# Mutating a minibinder against a Polyangium STAS/SEC14 protein

The target was a STAS/SEC14 domain-containing protein from Polyangium.

Target sequence: MDTPSDGWEYLGRHPIRFEPPDIVICRPIGAVTADDVRAGMAYLDRTSKRIGRGVIYLADLSELTRYAPEMVLQNFKSFPVGAMRASAMFGANPYQRAVTDMILRATRLLGLEIGRIPIASFPDEAAARAWVEELRRKG

Starting binder: MKEELKKELSALFFAFRFLYKNNKDNPAVKDAYEQAKEIYDLVYDDDDDGGDPDEDDLEIAVDAFSLALAVVIRIVRRERRRRRR

A model of the two together, with the target as the first chain:
């Protein structure tokens, strides 16, 4: 994995970065493959183990154009328990947001562990980060 | 492939509609139908093809509909068993 001068690490072509004490932010660009998803989940798992707690995961979806269908299934079946304690997505188009909301509601009604994590979508990064600060005050 | 996925999505949507019309007092069924309708309308918007979903988007939507529908059916079946008592 290259460590370019801009301070970002990369999952293939997708910038990812740890922000102490507990944030991981990813800004996928273009298509996200199953290998990219696996690498991202490994990054979250390694980071959470290193810091001794679940990360807060921020995802910038504004440059995402396509994602693999198996990525959705893998997120529900193989998600590392404890790796993530909250997630905020931002910049998704209305279609992506509506589909994500349906999946999240279904996972909560099924009682899946990922459905128990606070996960929300926001129009922009500032709104997502404000929500994260709210979560930090409560916990 | 794209047309087959749209047909599958449509069939699943009408299953949500059927469940809603037969379970109007169940908020989980109503909410699931309204979510499905929002996505269905986005796919079949005749006035604007600038947001036309691609094959991958449609596959994700079909998977999401299938998951949500299974959940709703489980809720309806549980409620029917409760009413028999």
């Amino acid at each position: 994995m290259d460590t370019p001068s801009d301070g970002w690490e990369y999952l293939g072509r997708h910038p990812i970065r740890f922000e102490p004490p507990d944030i991981v932010i990813c800004r996928p660009i273009g298509a996200v493959t199953a290998d990219d998803v696996r690498a991202g989940m490994a990054y979250l798992d390694r980071t959470s183990k290193r810091i001794g707690r679940g990360v807060i995961y921020l995802a910038d979806l504004s440059e995402l154009t396509r994602y693999a269908p198996e990525m959705v299934l893998q997120n529900f079946k193989s998600f590392p328990v404890g790796a993530m304690r909250a997630s905020a997505m931002f910049g998704a188009n209305p279609y992506q947001r509506a589909v994500t909301d349906m999946i999240l509601r279904a996972t909560r009604l099924l009682g899946l562990e990922i459905g128990r994590i606070p996960i929300a979508s926001f129009p922009d990064e500032a709104a997502a980060r404000a929500w994260v600060e709210e979560l930090r005050r409560k916990g | 492939m794209k047309e087959e996925l749209k047909k599958e999505l449509s069939a699943l949507f009408f299953a949500f509609r059927f469940l809603y019309k037969n379970n109007k007092d169940n908020p989980a069924v109503k909410d699931a139908y309204e979510q499905a309708k929002e996505i269905y309308d986005l796919v079949y918007d005749d006035d604007d093809d600038g947001g036309d979903p691609d094959e991958d988007d449609l596959e994700i939507a079909v998977d999401a509909f299938s998951l949500a529908l299974a959940v709703v059916i489980r809720i309806v079946r549980r409620e029917r068993r409760r009413r028999r008592r």

All structures and outcomes here were computed, and none was confirmed by experiment.

## Q35F + D63P + L67M

In the starting binder, Gln35 on helix 2 lay against target Met102 and hydrogen-bonded to Arg105. On helix 3, Asp63 grazed target Pro69, and Leu67 had no consistent partner. With these mutations, predicted recognition deteriorated, so the starting design remained the parent. The candidate could not be placed reliably on the target. A lost hydrogen bond or a proline-strained helix could each have been responsible.

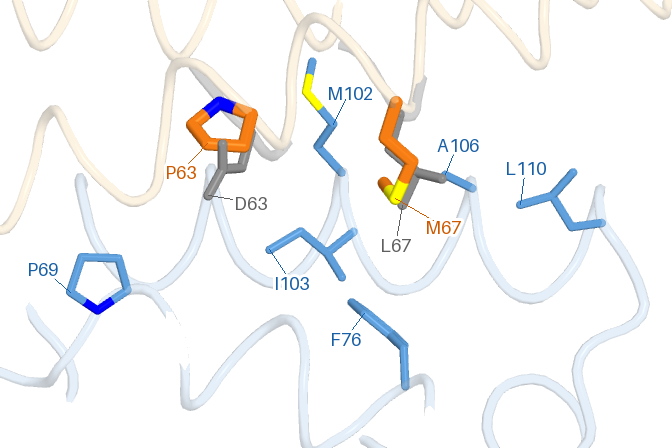
L67M and D63P, superposed on the parent near target Pro69, Met102 and Ile103, with old side chains gray, new ones orange and target residues blue. Throughout, dashed lines are the polar contacts of just the one model drawn; the text counts only contacts that most of the models share.

## F65E

Binder Phe65, on helix 3, rested against target Met102. Here glutamate sharply lowered predicted binding and was rejected. No dependable binding mode emerged, probably because burying a carboxylate in a nonpolar contact is costly.

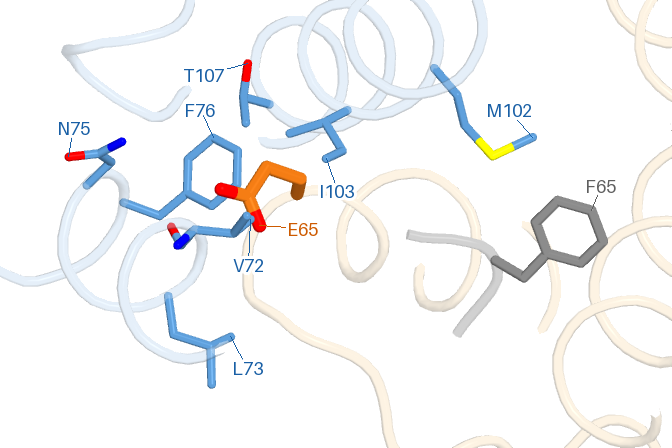
F65E, superposed on the parent near target Phe76, Met102 and Ile103.

## G50A

Gly50, in the binder loop before helix 3, made no regular contact with the target. Alanine brought a gain in predicted affinity and was carried forward. Its methyl group met target Pro94 and Tyr95, while binder Asp56 reached target Thr65 and binder Asp57 hydrogen-bonded to target Asn93. Added nonpolar contact and a less flexible loop may both have helped.

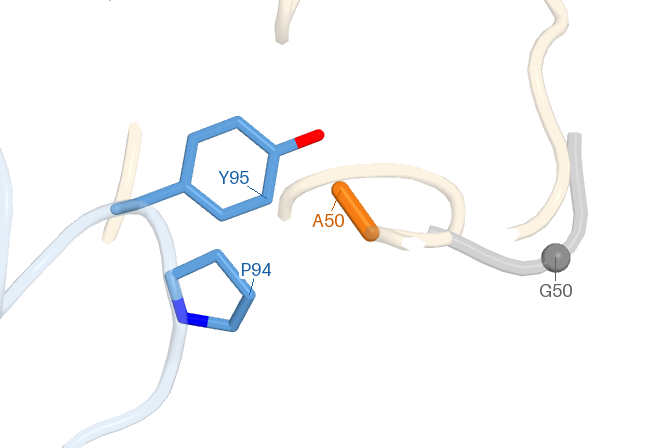
G50A, with the two binders superposed beside target Pro94 and Tyr95.

## A64L

Ala64, on binder helix 3, touched target Val99. The leucine candidate was predicted to be less able to bind and was dropped. Leu64 reached target Pro69, Val99, Met102 and Ile103, but binder Asp31, Ile39 and Asp56 lost their packing against target Arg105, Met102 and Arg66, respectively. The larger side chain may have wedged the surfaces apart.

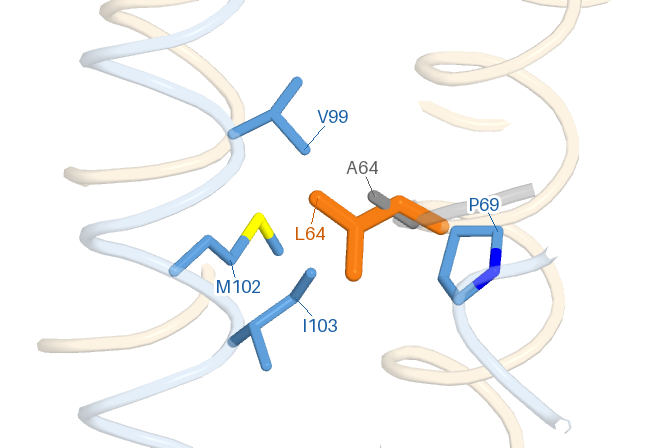
A64L among target Pro69, Val99, Met102 and Ile103.

## D31W + A32T + L42V

Along binder helix 2, Asp31 formed a salt bridge with target Arg105, and Ala32 brushed target Met102. Binder Leu42 lay against target Pro94 and Tyr95, its backbone hydrogen-bonded to the tyrosine. Computed affinity was far lower than the parent's, and the mutations were discarded. There was no reliable complex to inspect, though removing the salt bridge and shortening Leu42 were both plausible causes.

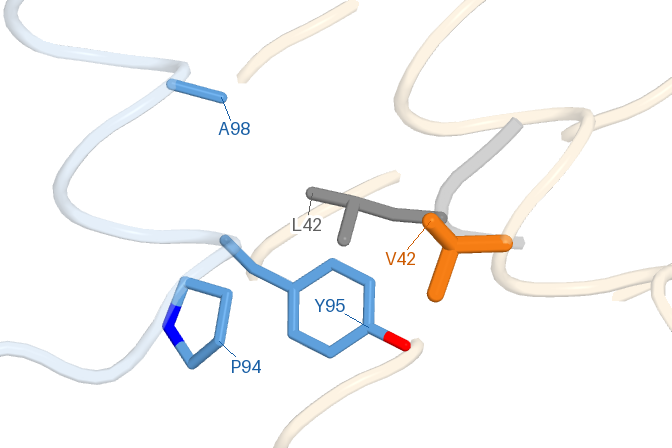
L42V beside target Pro94, Tyr95 and Ala98.

## A50V

The binder's new Ala50 sat against target Pro94 and Tyr95. With valine, predicted affinity went up, and this candidate became the parent. Val50 kept both partners, although binder Leu42 lost touch with Pro94. The branched side chain probably covered the two rings more fully than a methyl group could.

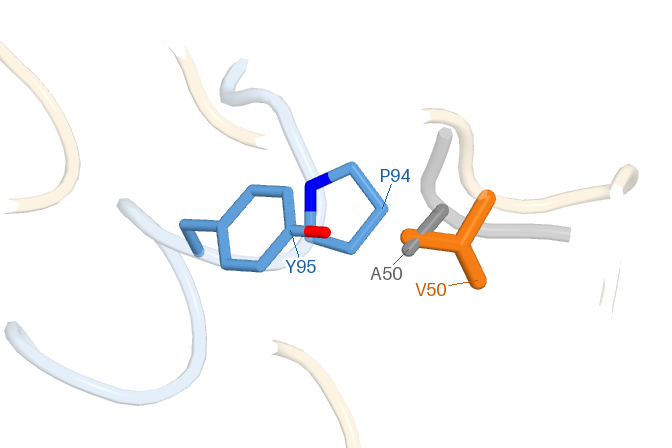
A50V beside target Pro94 and Tyr95.

## A36M + D63N + L67D

Binder Ala36 only skimmed target Met102. In this parent, binder Asp63 and Leu67 both contacted target Pro69, and Leu67 also met target Leu73. Modelled recognition deteriorated badly with these mutations, and the parent stayed. No convincing complex formed. Placing aspartate against two nonpolar residues was a likely cost, but its effect was not isolated.

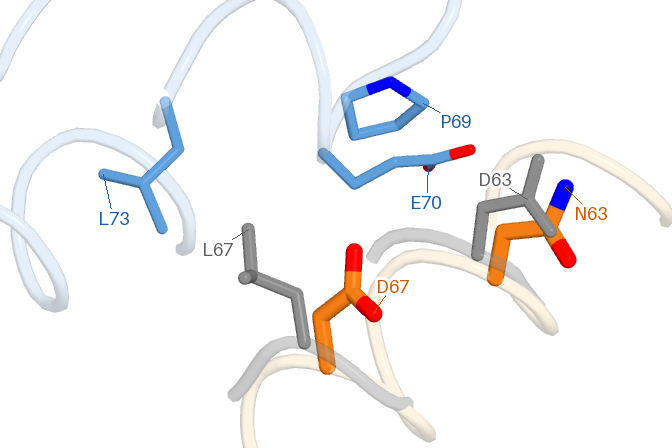
L67D and D63N near target Pro69, Glu70 and Leu73.

## A68M

Ala68, on binder helix 3, contacted only target Met102. Here methionine raised predicted binding and was kept. Met68 retained that contact and extended to target Arg105, Ala106 and Leu109. Its long, flexible side chain apparently filled available space along the target helix without displacing other contacts.

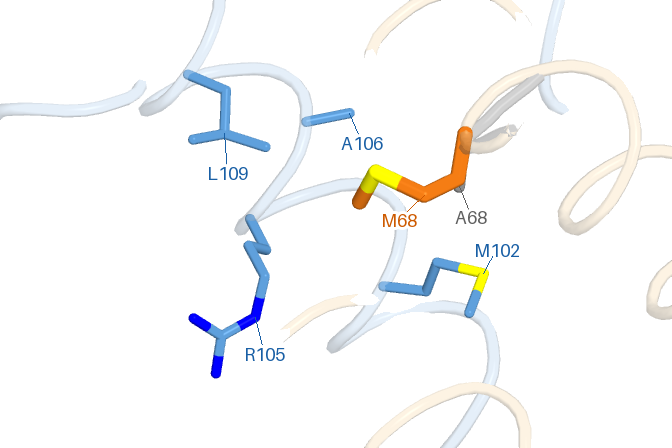
A68M with target Met102, Arg105, Ala106 and Leu109.

## F65M

Binder Phe65 still leaned on target Met102. Methionine gave essentially no change in computed affinity, so phenylalanine stayed. Met65 held the same partner, while binder Ile39 lost contact with target Val99. Taken with the glutamate result, this suggested that the position needed nonpolar bulk, though not necessarily a ring.

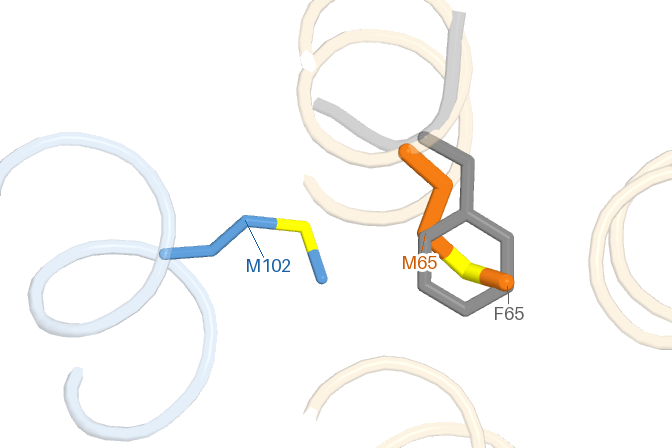
F65M beside target Met102.

## P53W + A61F + A64L

Pro53 in the binder loop rested on target Tyr95. On helix 3, Ala64 contacted target Val99, which Ala61 scarcely reached. The candidate was predicted to be far less able to bind and was set aside. Its placement was uncertain. A64L had already been unfavorable alone, and two more bulky residues may have worsened the crowding.

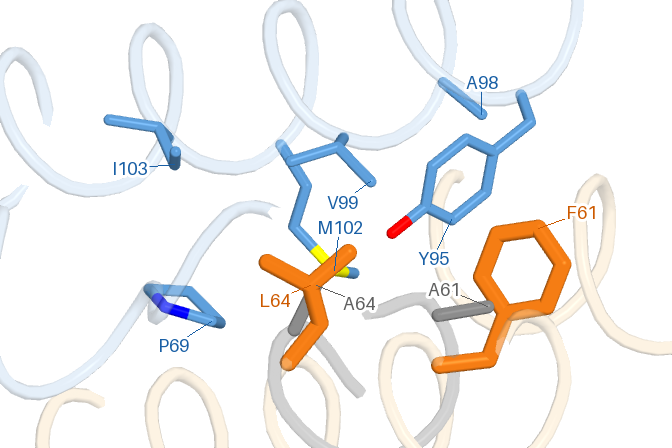
A64L and A61F near target Pro69, Tyr95, Val99 and Met102.

## D31N + Q35I + M68K

Binder Asp31 and Gln35 held target Arg105 through a salt bridge and a hydrogen bond, and Gln35 also touched target Met102 and bonded to the Asp101 backbone. Binder Met68 spanned target Met102, Arg105, Ala106 and Leu109. Expected affinity was much lower than the parent's, and nothing was retained. No trustworthy arrangement was found. The mutations removed a negative charge and a hydrogen-bonding side chain near Arg105 while adding a positive charge, any of which could have hurt.

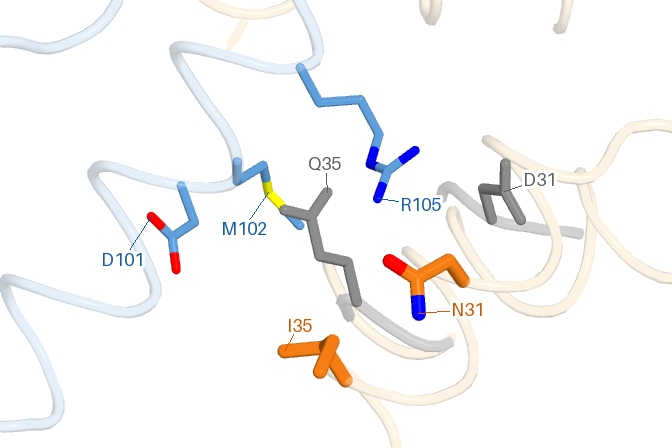
Q35I and D31N, superposed on the parent near target Asp101, Met102 and Arg105.

## A36P + I39P + D52E

Ile39, on binder helix 2, nestled among target Ala98, Val99 and Met102. Binder Ala36 and Asp52 made glancing contacts with target Met102 and Tyr95, respectively. Predicted affinity went down steeply, and the candidate was rejected. Pro36 pressed on Met102, Pro39 lost Val99, and Glu52 stayed marginal. Binder Gln35 also lost both hydrogen bonds, consistent with two prolines distorting its helix.

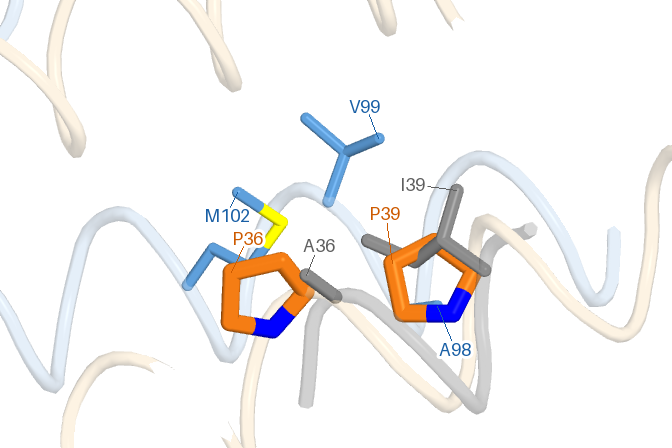
I39P and A36P near target Ala98, Val99 and Met102.

## A36F

Binder Ala36, at the edge of contact with target Met102, was next mutated alone. With phenylalanine, predicted recognition deteriorated, so alanine remained. Phe36 packed against Met102, and binder Leu67 gained contact with target Glu70. These added contacts did not explain the loss.

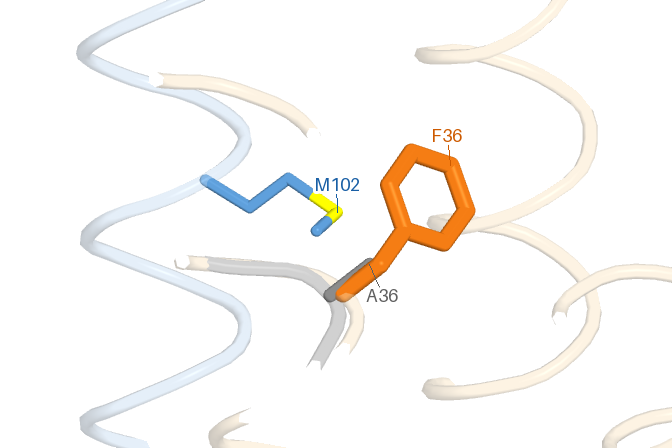
A36F beside target Met102.

## L9I + A32S + I60Q

Leu9, on binder helix 1, had no persistent target contact, and binder Ala32 grazed target Met102. Ile60, on helix 3, lay against target Tyr67, Pro69 and Val99. The candidate showed a gain in modelled affinity, and all three mutations were carried forward.

Ile9 and Ser32 added no contacts. Gln60 gave up Val99 but kept the other two partners and hydrogen-bonded to the Tyr67 backbone. Elsewhere, binder Glu59 lost a salt bridge to target Arg66, and binder Asp63 approached the like-charged target Glu70. The new hydrogen bond may have outweighed these costs, but no single mutation could be credited.

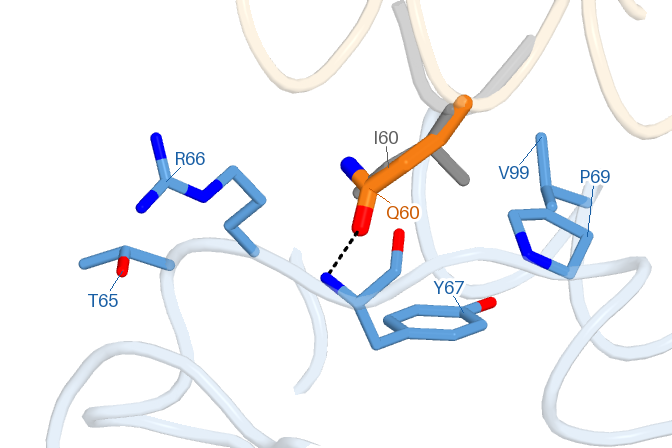
I60Q near target Arg66, Tyr67, Pro69 and Val99.

## A61S

Binder Ala61 made only slight contact with target Val99. The serine candidate was predicted to be about as able to bind, and the parent was kept. Ser61 remained peripheral, while binder Gln60 switched its hydrogen bond from the backbone of target Tyr67 to that of Thr65, perhaps an even trade.

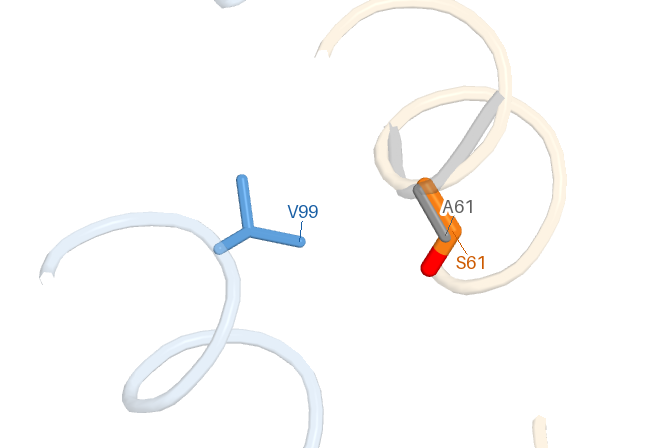
A61S beside target Val99.

## S32F + I39L + M68V

Binder Ser32 brushed target Met102, and binder Ile39 contacted target Ala98, Val99 and Met102. Binder Met68 stretched along the target helix from Met102 to Leu109. Computed affinity was far lower than the parent's, and the mutations were dropped. Phe32 took over target Arg105, Ala106 and Leu109, leaving Val68 with only Met102, while Leu39 kept only Ala98. Binder Glu59 regained its salt bridge, but binder Asp63 lost a hydrogen bond to the target Glu70 backbone, and binder Leu67 left target Pro69. The new ring apparently could not compensate for poorer central packing.

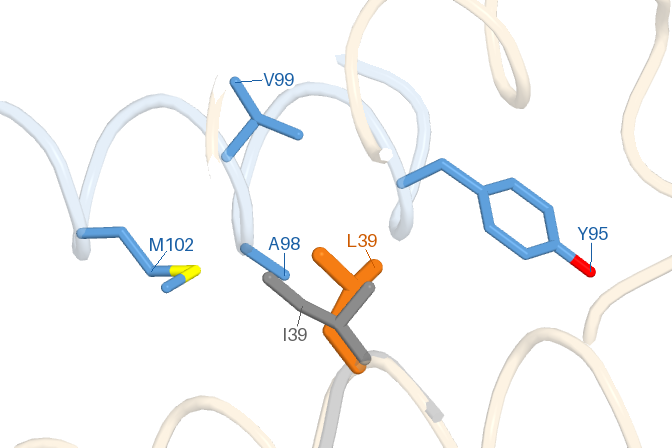
I39L near target Tyr95, Ala98, Val99 and Met102.

## The final design and what the target wants

The best design carried L9I + A32S + G50V + I60Q + A68M. It had a confidently modelled interface and was predicted to bind far better than the starting binder.

Final sequence: MKEELKKEISALFFAFRFLYKNNKDNPAVKDSYEQAKEIYDLVYDDDDDVGDPDEDDLEQAVDAFSLMLAVVIRIVRRERRRRRR

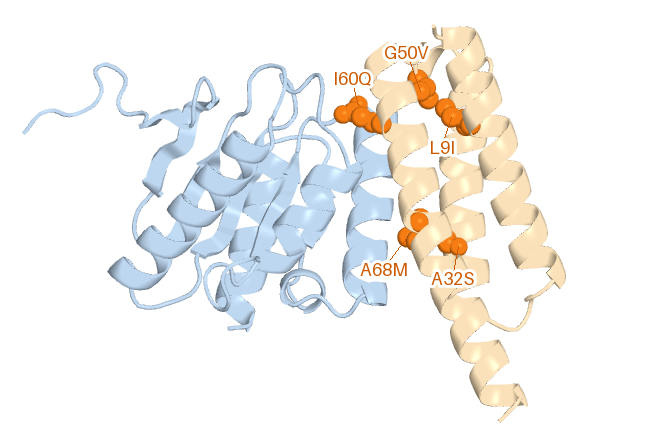
The final complex, with the target pale blue, the binder pale orange and side chains that differ from the start as orange spheres.

The predictions favored a nonpolar binder face along the target helix from Pro94 to Leu110. Binder Ile39, Phe65 and Met68 surrounded target Met102, while binder Ala28, Val71 and Ile75 met target Leu109. Position 65 accepted phenylalanine or methionine, and position 68 benefited from methionine's reach. Binder Leu42, Val43, Val50 and Pro53 enclosed target Tyr95, with valine preferred to alanine, and alanine to glycine, at position 50. Binder Leu67 covered target Pro69 and Leu73.

Around this core, the favored design placed polar side chains: binder Asp31 and Gln35 at target Arg105, binder Glu38 at target Arg97, binder Asp57 at target Asn93, and binder Gln60 at the target Tyr67 backbone. None of these was tested alone.

The predictions argued against bulk at binder positions 36 and 64, even when it added contacts, and against glutamate at 65. Charges at 67 or 68, prolines within the helices and removal of the polar partners of target Arg105 also looked unfavorable, although that evidence came only from combined mutations.